Redesigning a minibinder for a Micrococcaceae WGR domain-containing protein

The starting design is a 72-residue minibinder that pairs its fourth strand with a strand of its target, a WGR domain-containing protein from Micrococcaceae. Alongside, its second helix lays aromatic and acidic side chains against a largely basic surface. All structures and binding effects here come from computation rather than measurement.

Target sequence: MSIIRMYHTADGASRPTHYREAWWEQETGEFILHHGPVGETGTTTVEQVADESEADSLLASLEQQNLADNYVDVDAVPHETFTVIIKFKGQAPTQVESTNAEKFSVAYSGLLGWRGLGTVDQWETATHEPAFLITVHTVHRNKAIKLAHEALKKTDFRSDRMQIERS

Starting binder: MTLKEKFKKFADKNYDYAPVKSVEPVEGGFLFRRKNITLIVHEIDGEIYQFRSKSEEDAIDFYEDFIEEERR

Predicted starting complex, target first:
């Protein structure tokens, strides 16, 4: 495994409060550390590590340090799921609307990923209403919800078309 | 904006809903009941959020969880 993704939950919090990520980009030799408060872009540090063996040793050391700092693996953190619903006008989406659904999903995925919040599925059309459905998997539902409007601003969708439903 | 103005603005933009059975205020917004869905509309920092559920109990719980976190 060539990536660390770990979380800490501060005393009194109901969701993770801090994330730490690290990975090695073999093609560039870049060893990347990315960490901060969940919901914020945080701090990125990049160093050159040309050897996969050295990168694996750094990752192992970082994992042990993170465990000592009360961080746990992403798989040990409870996850939440919700759906962003974006209405379209006709019975079927236009090409422009479908392009904007892709733009939304790409923008939202980037916003969530760089803030330690989670991921989005490929968008799909709903079967019983004229809407796009974007399913979100997150460690912090409310912080992820708040970024949906920022993602929407990267598209031509009007904000009054967006609804949110928890799973 | 007043509660009446928020309701009118929302109603004018959301023609695809079944007739509204009832509307009542909640903290910072409105709860709309329709035949098959409950919709809670809330404004945060000038953005309108629409929380949707097939169950009124779930809609209120979802909304209250969101609002409680905003108070912290």
């Amino acid at each position: 495994m060539s990536i660390i993704r770990m979380y800490h939950t501060a005393d009194g919090a109901s969701r993770p409060t801090h994330y730490r990520e690290a990975w090695w980009e073999q093609e560039t030799g870049e060893f990347i550390l990315h960490h901060g408060p969940v919901g914020e872009t945080g701090t990125t540090t990049v160093e050159q590590v040309a050897d996969e063996s050295e990168a694996d040793s750094l990752l192992a050391s970082l994992e042990q340090q993170n465990l000592a700092d009360n961080y746990v693996d992403v798989d040990a953190v409870p996850h939440e799921t919700f759906t962003v619903i974006i209405k379209f006008k006709g019975q079927a989406p236009t090409q422009v609307e479908s392009t904007n659904a892709e733009k939304f999903s790409v923008a939202y995925s980037g916003l969530l990923g760089w803030r330690g919040l989670g991921t989005v599925d490929q968008w799909e059309t709903a079967t019983h209403e004229p809407a796009f459905l974007i399913t979100v998997h997150t460690v912090h539902r409310n912080k992820a919800i708040k970024l949906a409007h920022e993602a929407l601003k990267k598209t031509d969708f009007r904000s009054d078309r967006m609804q949110i439903e928890r799973s | 904006m007043t509660l009446k103005e928020k309701f009118k603005k929302f109603a004018d933009k959301n023609y695809d809903y079944a007739p509204v059975k009832s509307v009542e205020p909640v903290e910072g917004g409105f709860l709309f009941r329709r035949k098959n869905i409950t919709l809670i509309v809330h404004e945060i920092d000038g953005e309108i959020y629409q929380f949707r559920s097939k169950s009124e109990e779930d809609a209120i719980d979802f909304y209250e969880d969101f609002i409680e976190e905003e108070r912290r």

Every substitution is in the binder. Each mutant is made from and compared with the reference, the best design so far.

Mutant 1. Binder I48 hydrogen-bonds through its backbone to target H149, D58 forms a salt bridge with target R166, and E69 rests against target H140. Does I48->V + D58->E + E69->K bring about stronger predicted binding than the reference's? Result: No, binding weakens. V48 keeps the backbone bond, but E58 hardly reaches R166 and K69 sits near target R15. Either the lost salt bridge or charge repulsion could be responsible.

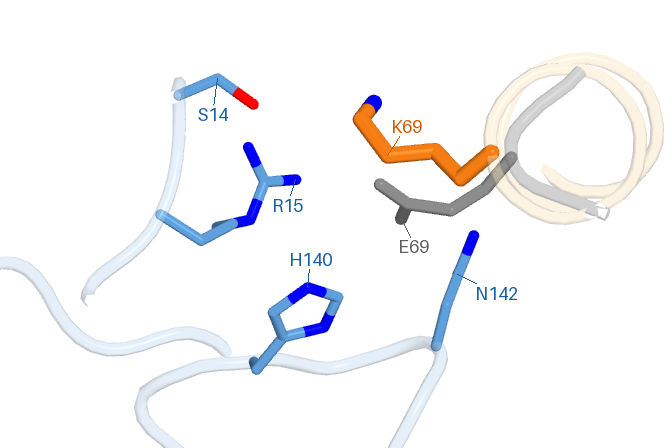
E69->K near target R15, H140 and N142, with the old side chain gray, the new one orange and target residues blue. The close-ups each come from a single predicted structure, whose polar contacts are dashed; the text counts only contacts that most of the models share.

Mutant 2. E70, on the binder's second helix, forms a salt bridge with target K146. Is predicted binding lower or higher after E70->I? Result: Much lower. The binder can no longer be placed reliably, so its contacts are unknown. Isoleucine's inability to pair with lysine's charge is a plausible cause.

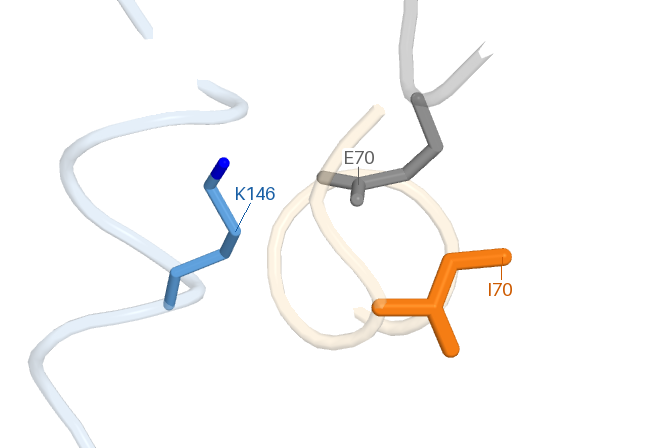
E70->I beside target K146, overlaid on the reference pose.

Mutant 3. Binder R52, D61 and D65 form salt bridges with target E129, R166 and R141, respectively. Compare R52->A + D61->G + D65->Y with the reference: which is predicted to bind more tightly? Result: The reference, by far. No dependable binding arrangement emerges. Three charges disappear and glycine may loosen the helix, so no single substitution can be blamed.

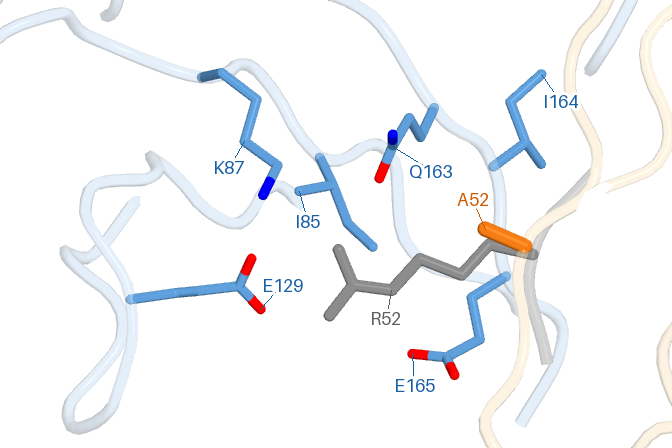
R52->A, overlaid on the reference pose, near target I85, E129 and Q163.

Mutant 4. Binder E69 lies against target H140. Does E69->V strengthen predicted binding? Result: No; binding matches the reference. Valine leans on target N142 instead, suggesting that this design can do without a charge at position 69.

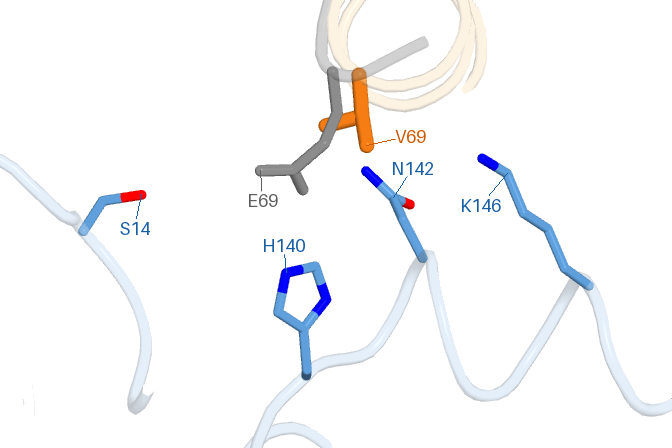
E69->V among target H140, N142 and K146.

Mutant 5. Binder E70 both touches target K146 and pairs with its charge. Is modelled binding lower or higher after E70->V? Result: Lower. The binder's placement is again uncertain. Two hydrophobic replacements have now done worse, which points to the value of the negative charge.

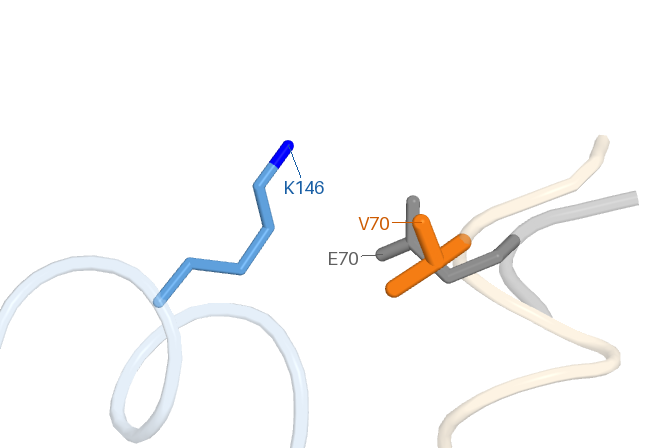
E70->V beside target K146.

Mutant 6. D65, on the binder's second helix, pairs with target R141. Compare D65->E with the reference: which is expected to bind more tightly? Result: Neither; they look equivalent. The longer acid reaches both target R141 and R166, but binder Y17 loses its hydrogen bond to target Q163, perhaps offsetting the gain.

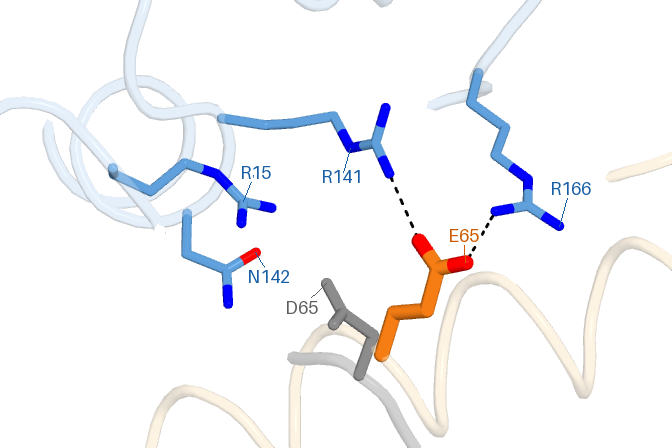
D65->E among target R141, N142 and R166.

Mutant 7. Q50, on the binder's pairing strand, hydrogen-bonds to the backbone of target D160 and M162. Does Q50->A bring about stronger predicted binding? Result: Yes, and this mutant becomes the reference. Alanine gives up those bonds but keeps the contact with target Q163 and the backbone pairing with target I164, while binder N14 gains a hydrogen bond to Q163. A small side chain may let the strands fit together more comfortably.

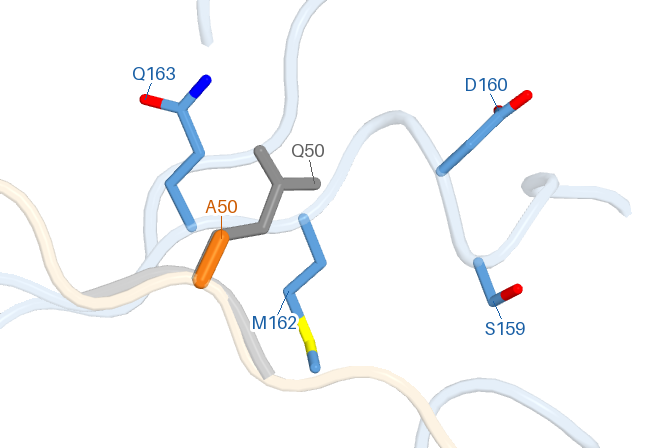
Q50->A near target D160, M162 and Q163.

Mutant 8. F66, on the binder's second helix, nestles against target N142, I145 and K146. Is predicted binding lower or higher after F66->E? Result: Much lower. Glutamate only grazes N142 and I145. Despite the positive charges nearby, this patch seems to need hydrophobic cover.

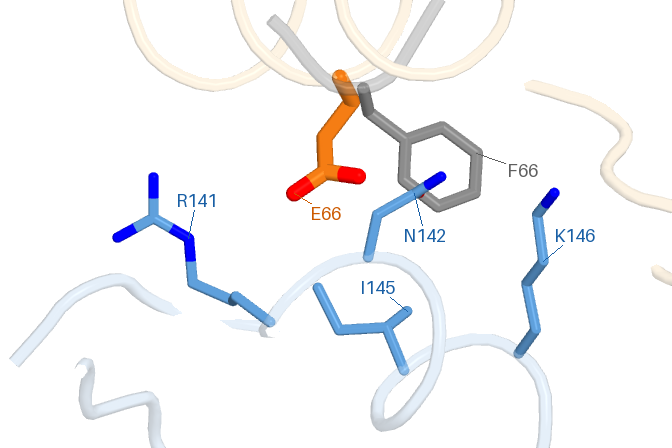
F66->E facing target N142, I145 and K146.

Mutant 9. Binder Y15 sits in a loop without lasting target contact. Compare Y15->E with the reference: which is predicted to bind more tightly? Result: Neither. Glutamate also finds no stable partner, which probably explains the tolerance.

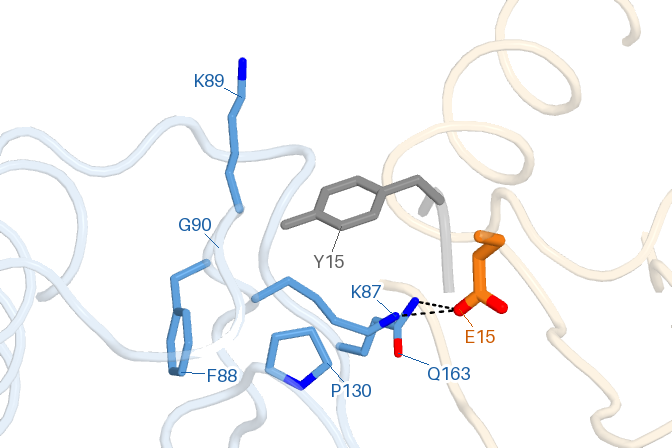
Y15->E with target K87, K89 and P130.

Mutant 10. Binder F10 touches target D160, L39 touches target Q163, and Y17 now has no consistent partner. Does F10->H + Y17->T + L39->N strengthen computed binding? Result: No; binding is about the same. H10 still meets D160, T17 stays free, and N39 hydrogen-bonds to Q163. Binder N14 loses its own bond to Q163, so gains and losses may cancel.

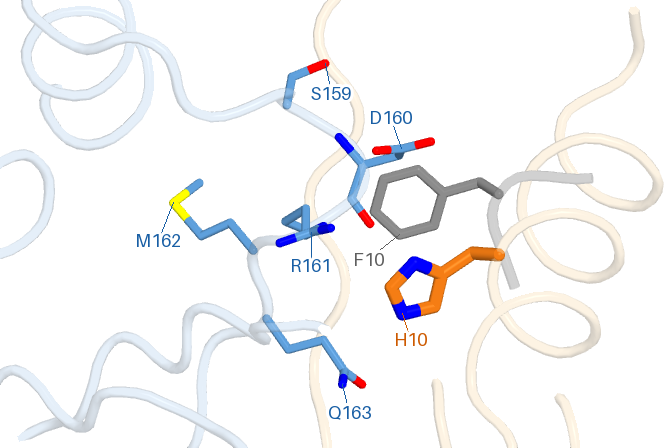
F10->H near target S159, D160 and R161.

Mutant 11. F10, on the binder's first helix, rests on target D160, while S53, on the pairing strand, just brushes target E165. Is predicted binding lower or higher after F10->R + S53->G? Result: Much higher, and both substitutions enter the reference. Their own contacts look unchanged, but binder I44, Y49 and R52 gain contacts with target K146, M162 and E165, respectively. The binder may settle more snugly, though the credit cannot be divided between the two.

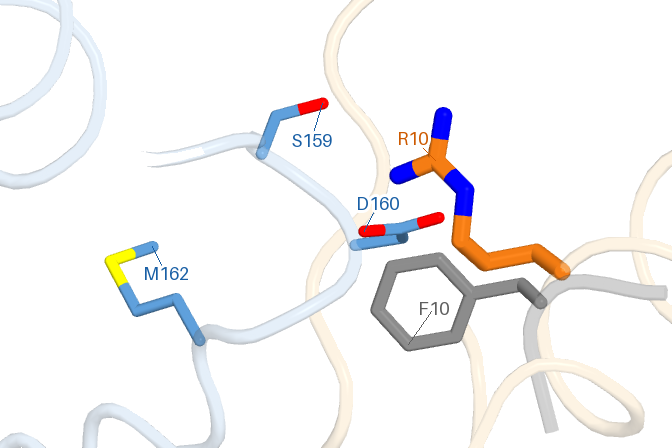
F10->R near target S159, D160 and M162.

Mutant 12. Binder E69 now touches target H140 and N142 and forms a salt bridge with target R15. Compare E69->D with the reference: which is expected to bind more tightly? Result: The reference does. Of those partners, aspartate keeps only N142. Its shorter reach probably matters in this design, where glutamate has a charged partner to lose.

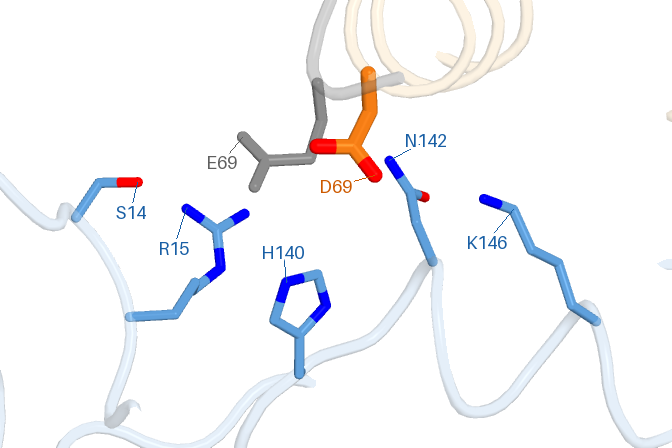
E69->D among target R15, H140 and N142.

Mutant 13. Binder R10 lies against target D160. Does R10->Q bring about stronger predicted binding? Result: No; binding matches the reference, which keeps R10. Glutamine makes the same contact, suggesting that the gain in mutant 11 does not depend on a positive charge here.

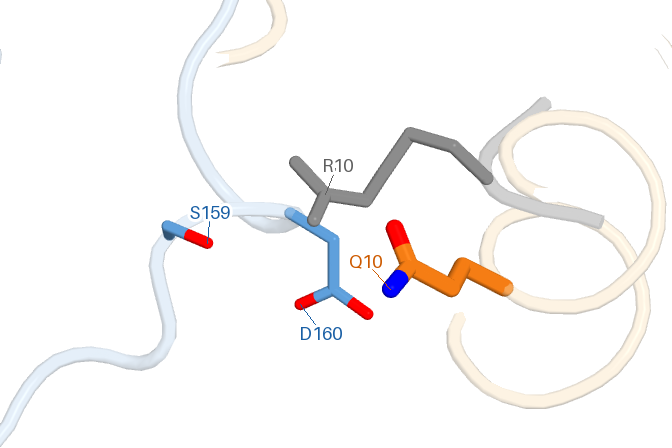
R10->Q beside target S159 and D160.

Mutant 14. Binder E70 now hydrogen-bonds to target N142 as well as pairing with target K146. Is modelled binding lower or higher after E70->I in this setting? Result: Much lower. Isoleucine makes neither interaction and scarcely meets K146, reinforcing the case for an acid here.

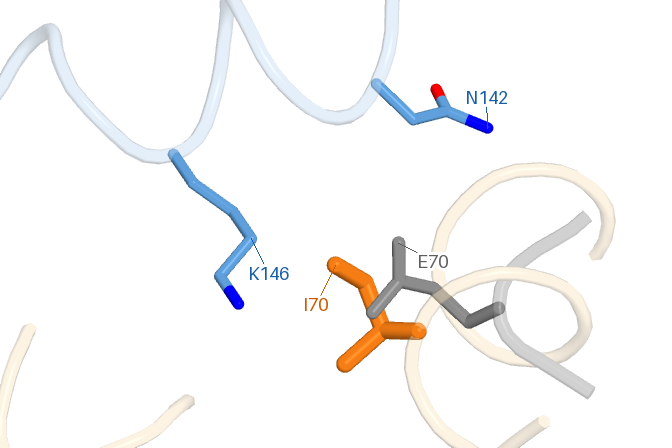
E70->I beside target N142 and K146.

Mutant 15. Binder N14 lightly brushes target D160 and Q163, while K21 and T38, on binder strands, have no regular target contact. Compare N14->L + K21->L + T38->A with the reference: which is predicted to bind more tightly? Result: The reference, by a wide margin. L14 meets target R161, L21 and A38 remain unengaged, and binder I48 loses its backbone bond to target H149. The strand substitutions might disturb the binder's sheet, but the contacts do not settle the cause.

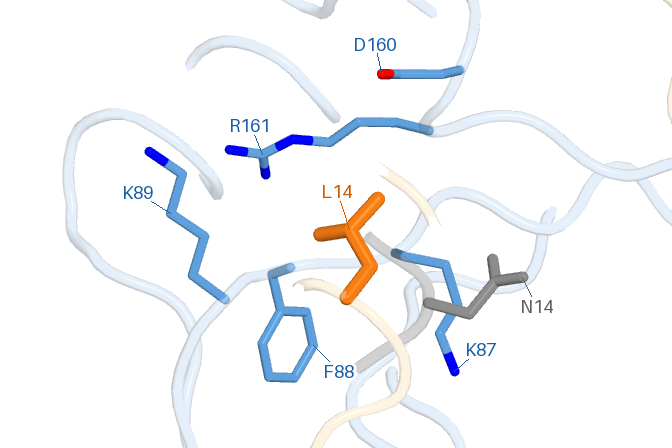
N14->L near target K87, D160 and R161, with the reference overlaid on the mutant's pose.

Mutant 16. Binder N14 grazes target D160 and Q163, H42 has no lasting partner, and E69 contacts target R15, H140 and N142. Does N14->L + H42->F + E69->D strengthen predicted binding? Result: Yes, and all three join the reference. L14 lies across target R161, M162 and Q163, with a backbone hydrogen bond to Q163. D69 hydrogen-bonds to N142, and F42 makes no sustained contact. Leucine's broader packing may help, but N14->L and E69->D each appear in an earlier weaker mutant, so the benefit seems to depend on the combination.

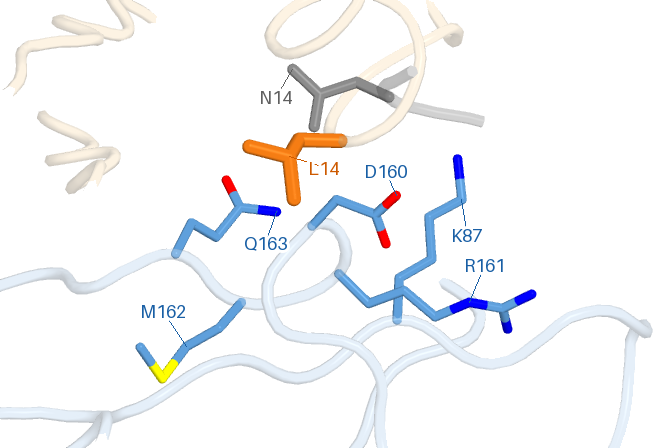
N14->L near target R161, M162 and Q163.

Mutant 17. Binder R52 forms salt bridges with target E129 and E165, and D58 forms one with target R166. Is predicted binding lower or higher after R52->M + D58->E? Result: Lower. M52 keeps the backbone pairing with target I164 and touches E165, while E58 hardly meets R166. The lost salt bridges probably explain the decline, though the two substitutions cannot be separated.

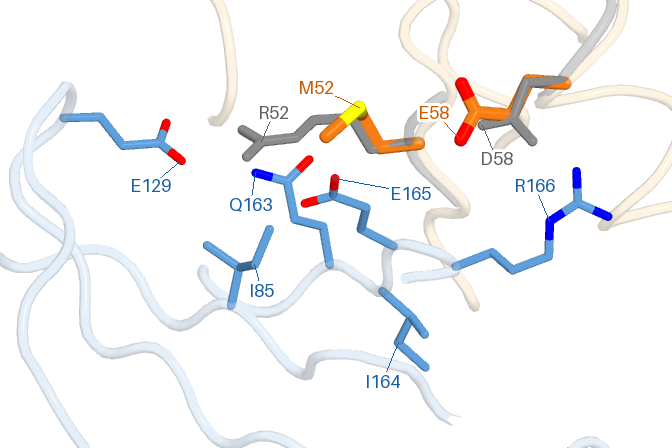
R52->M + D58->E near target E129, I164, E165 and R166.

The best design overall is mutant 16, predicted to bind far better than the start. It carries F10->R + N14->L + H42->F + Q50->A + S53->G + E69->D.

Final binder: MTLKEKFKKRADKLYDYAPVKSVEPVEGGFLFRRKNITLIVFEIDGEIYAFRGKSEEDAIDFYEDFIEDERR

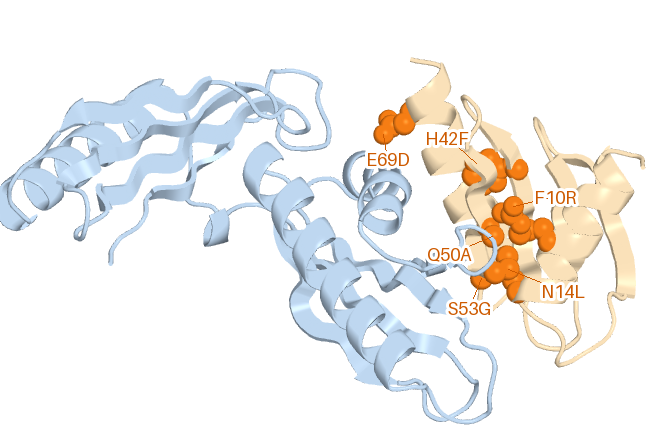
The final complex, with the target pale blue, the binder pale orange and side chains that differ from the start as orange spheres.

What does this target want from a binder? The predictions favor a strand that pairs with target I164 through the backbone of binder positions 50 and 52, with small alanine preferred to glutamine at 50. Around it, aromatic binder residues Y49, F51, F62 and F66 cover target I145. Only F66 among these is tested, and making it acidic is very costly.

Around that core, the predictions favor complementary charges. The clearest case is binder E70 opposite target K146, where hydrophobic replacements are to be avoided. Binder R52, facing target E129 and E165, and D58, facing target R166, also look worth keeping, although that evidence comes from combined substitutions.

Binder position 10 accepts arginine or glutamine, position 65 accepts either acid, and the preference at 69 depends on the rest of the design. Binder G53 and L14 are favored only as parts of combinations, so they are best judged together with the substitutions that accompany them.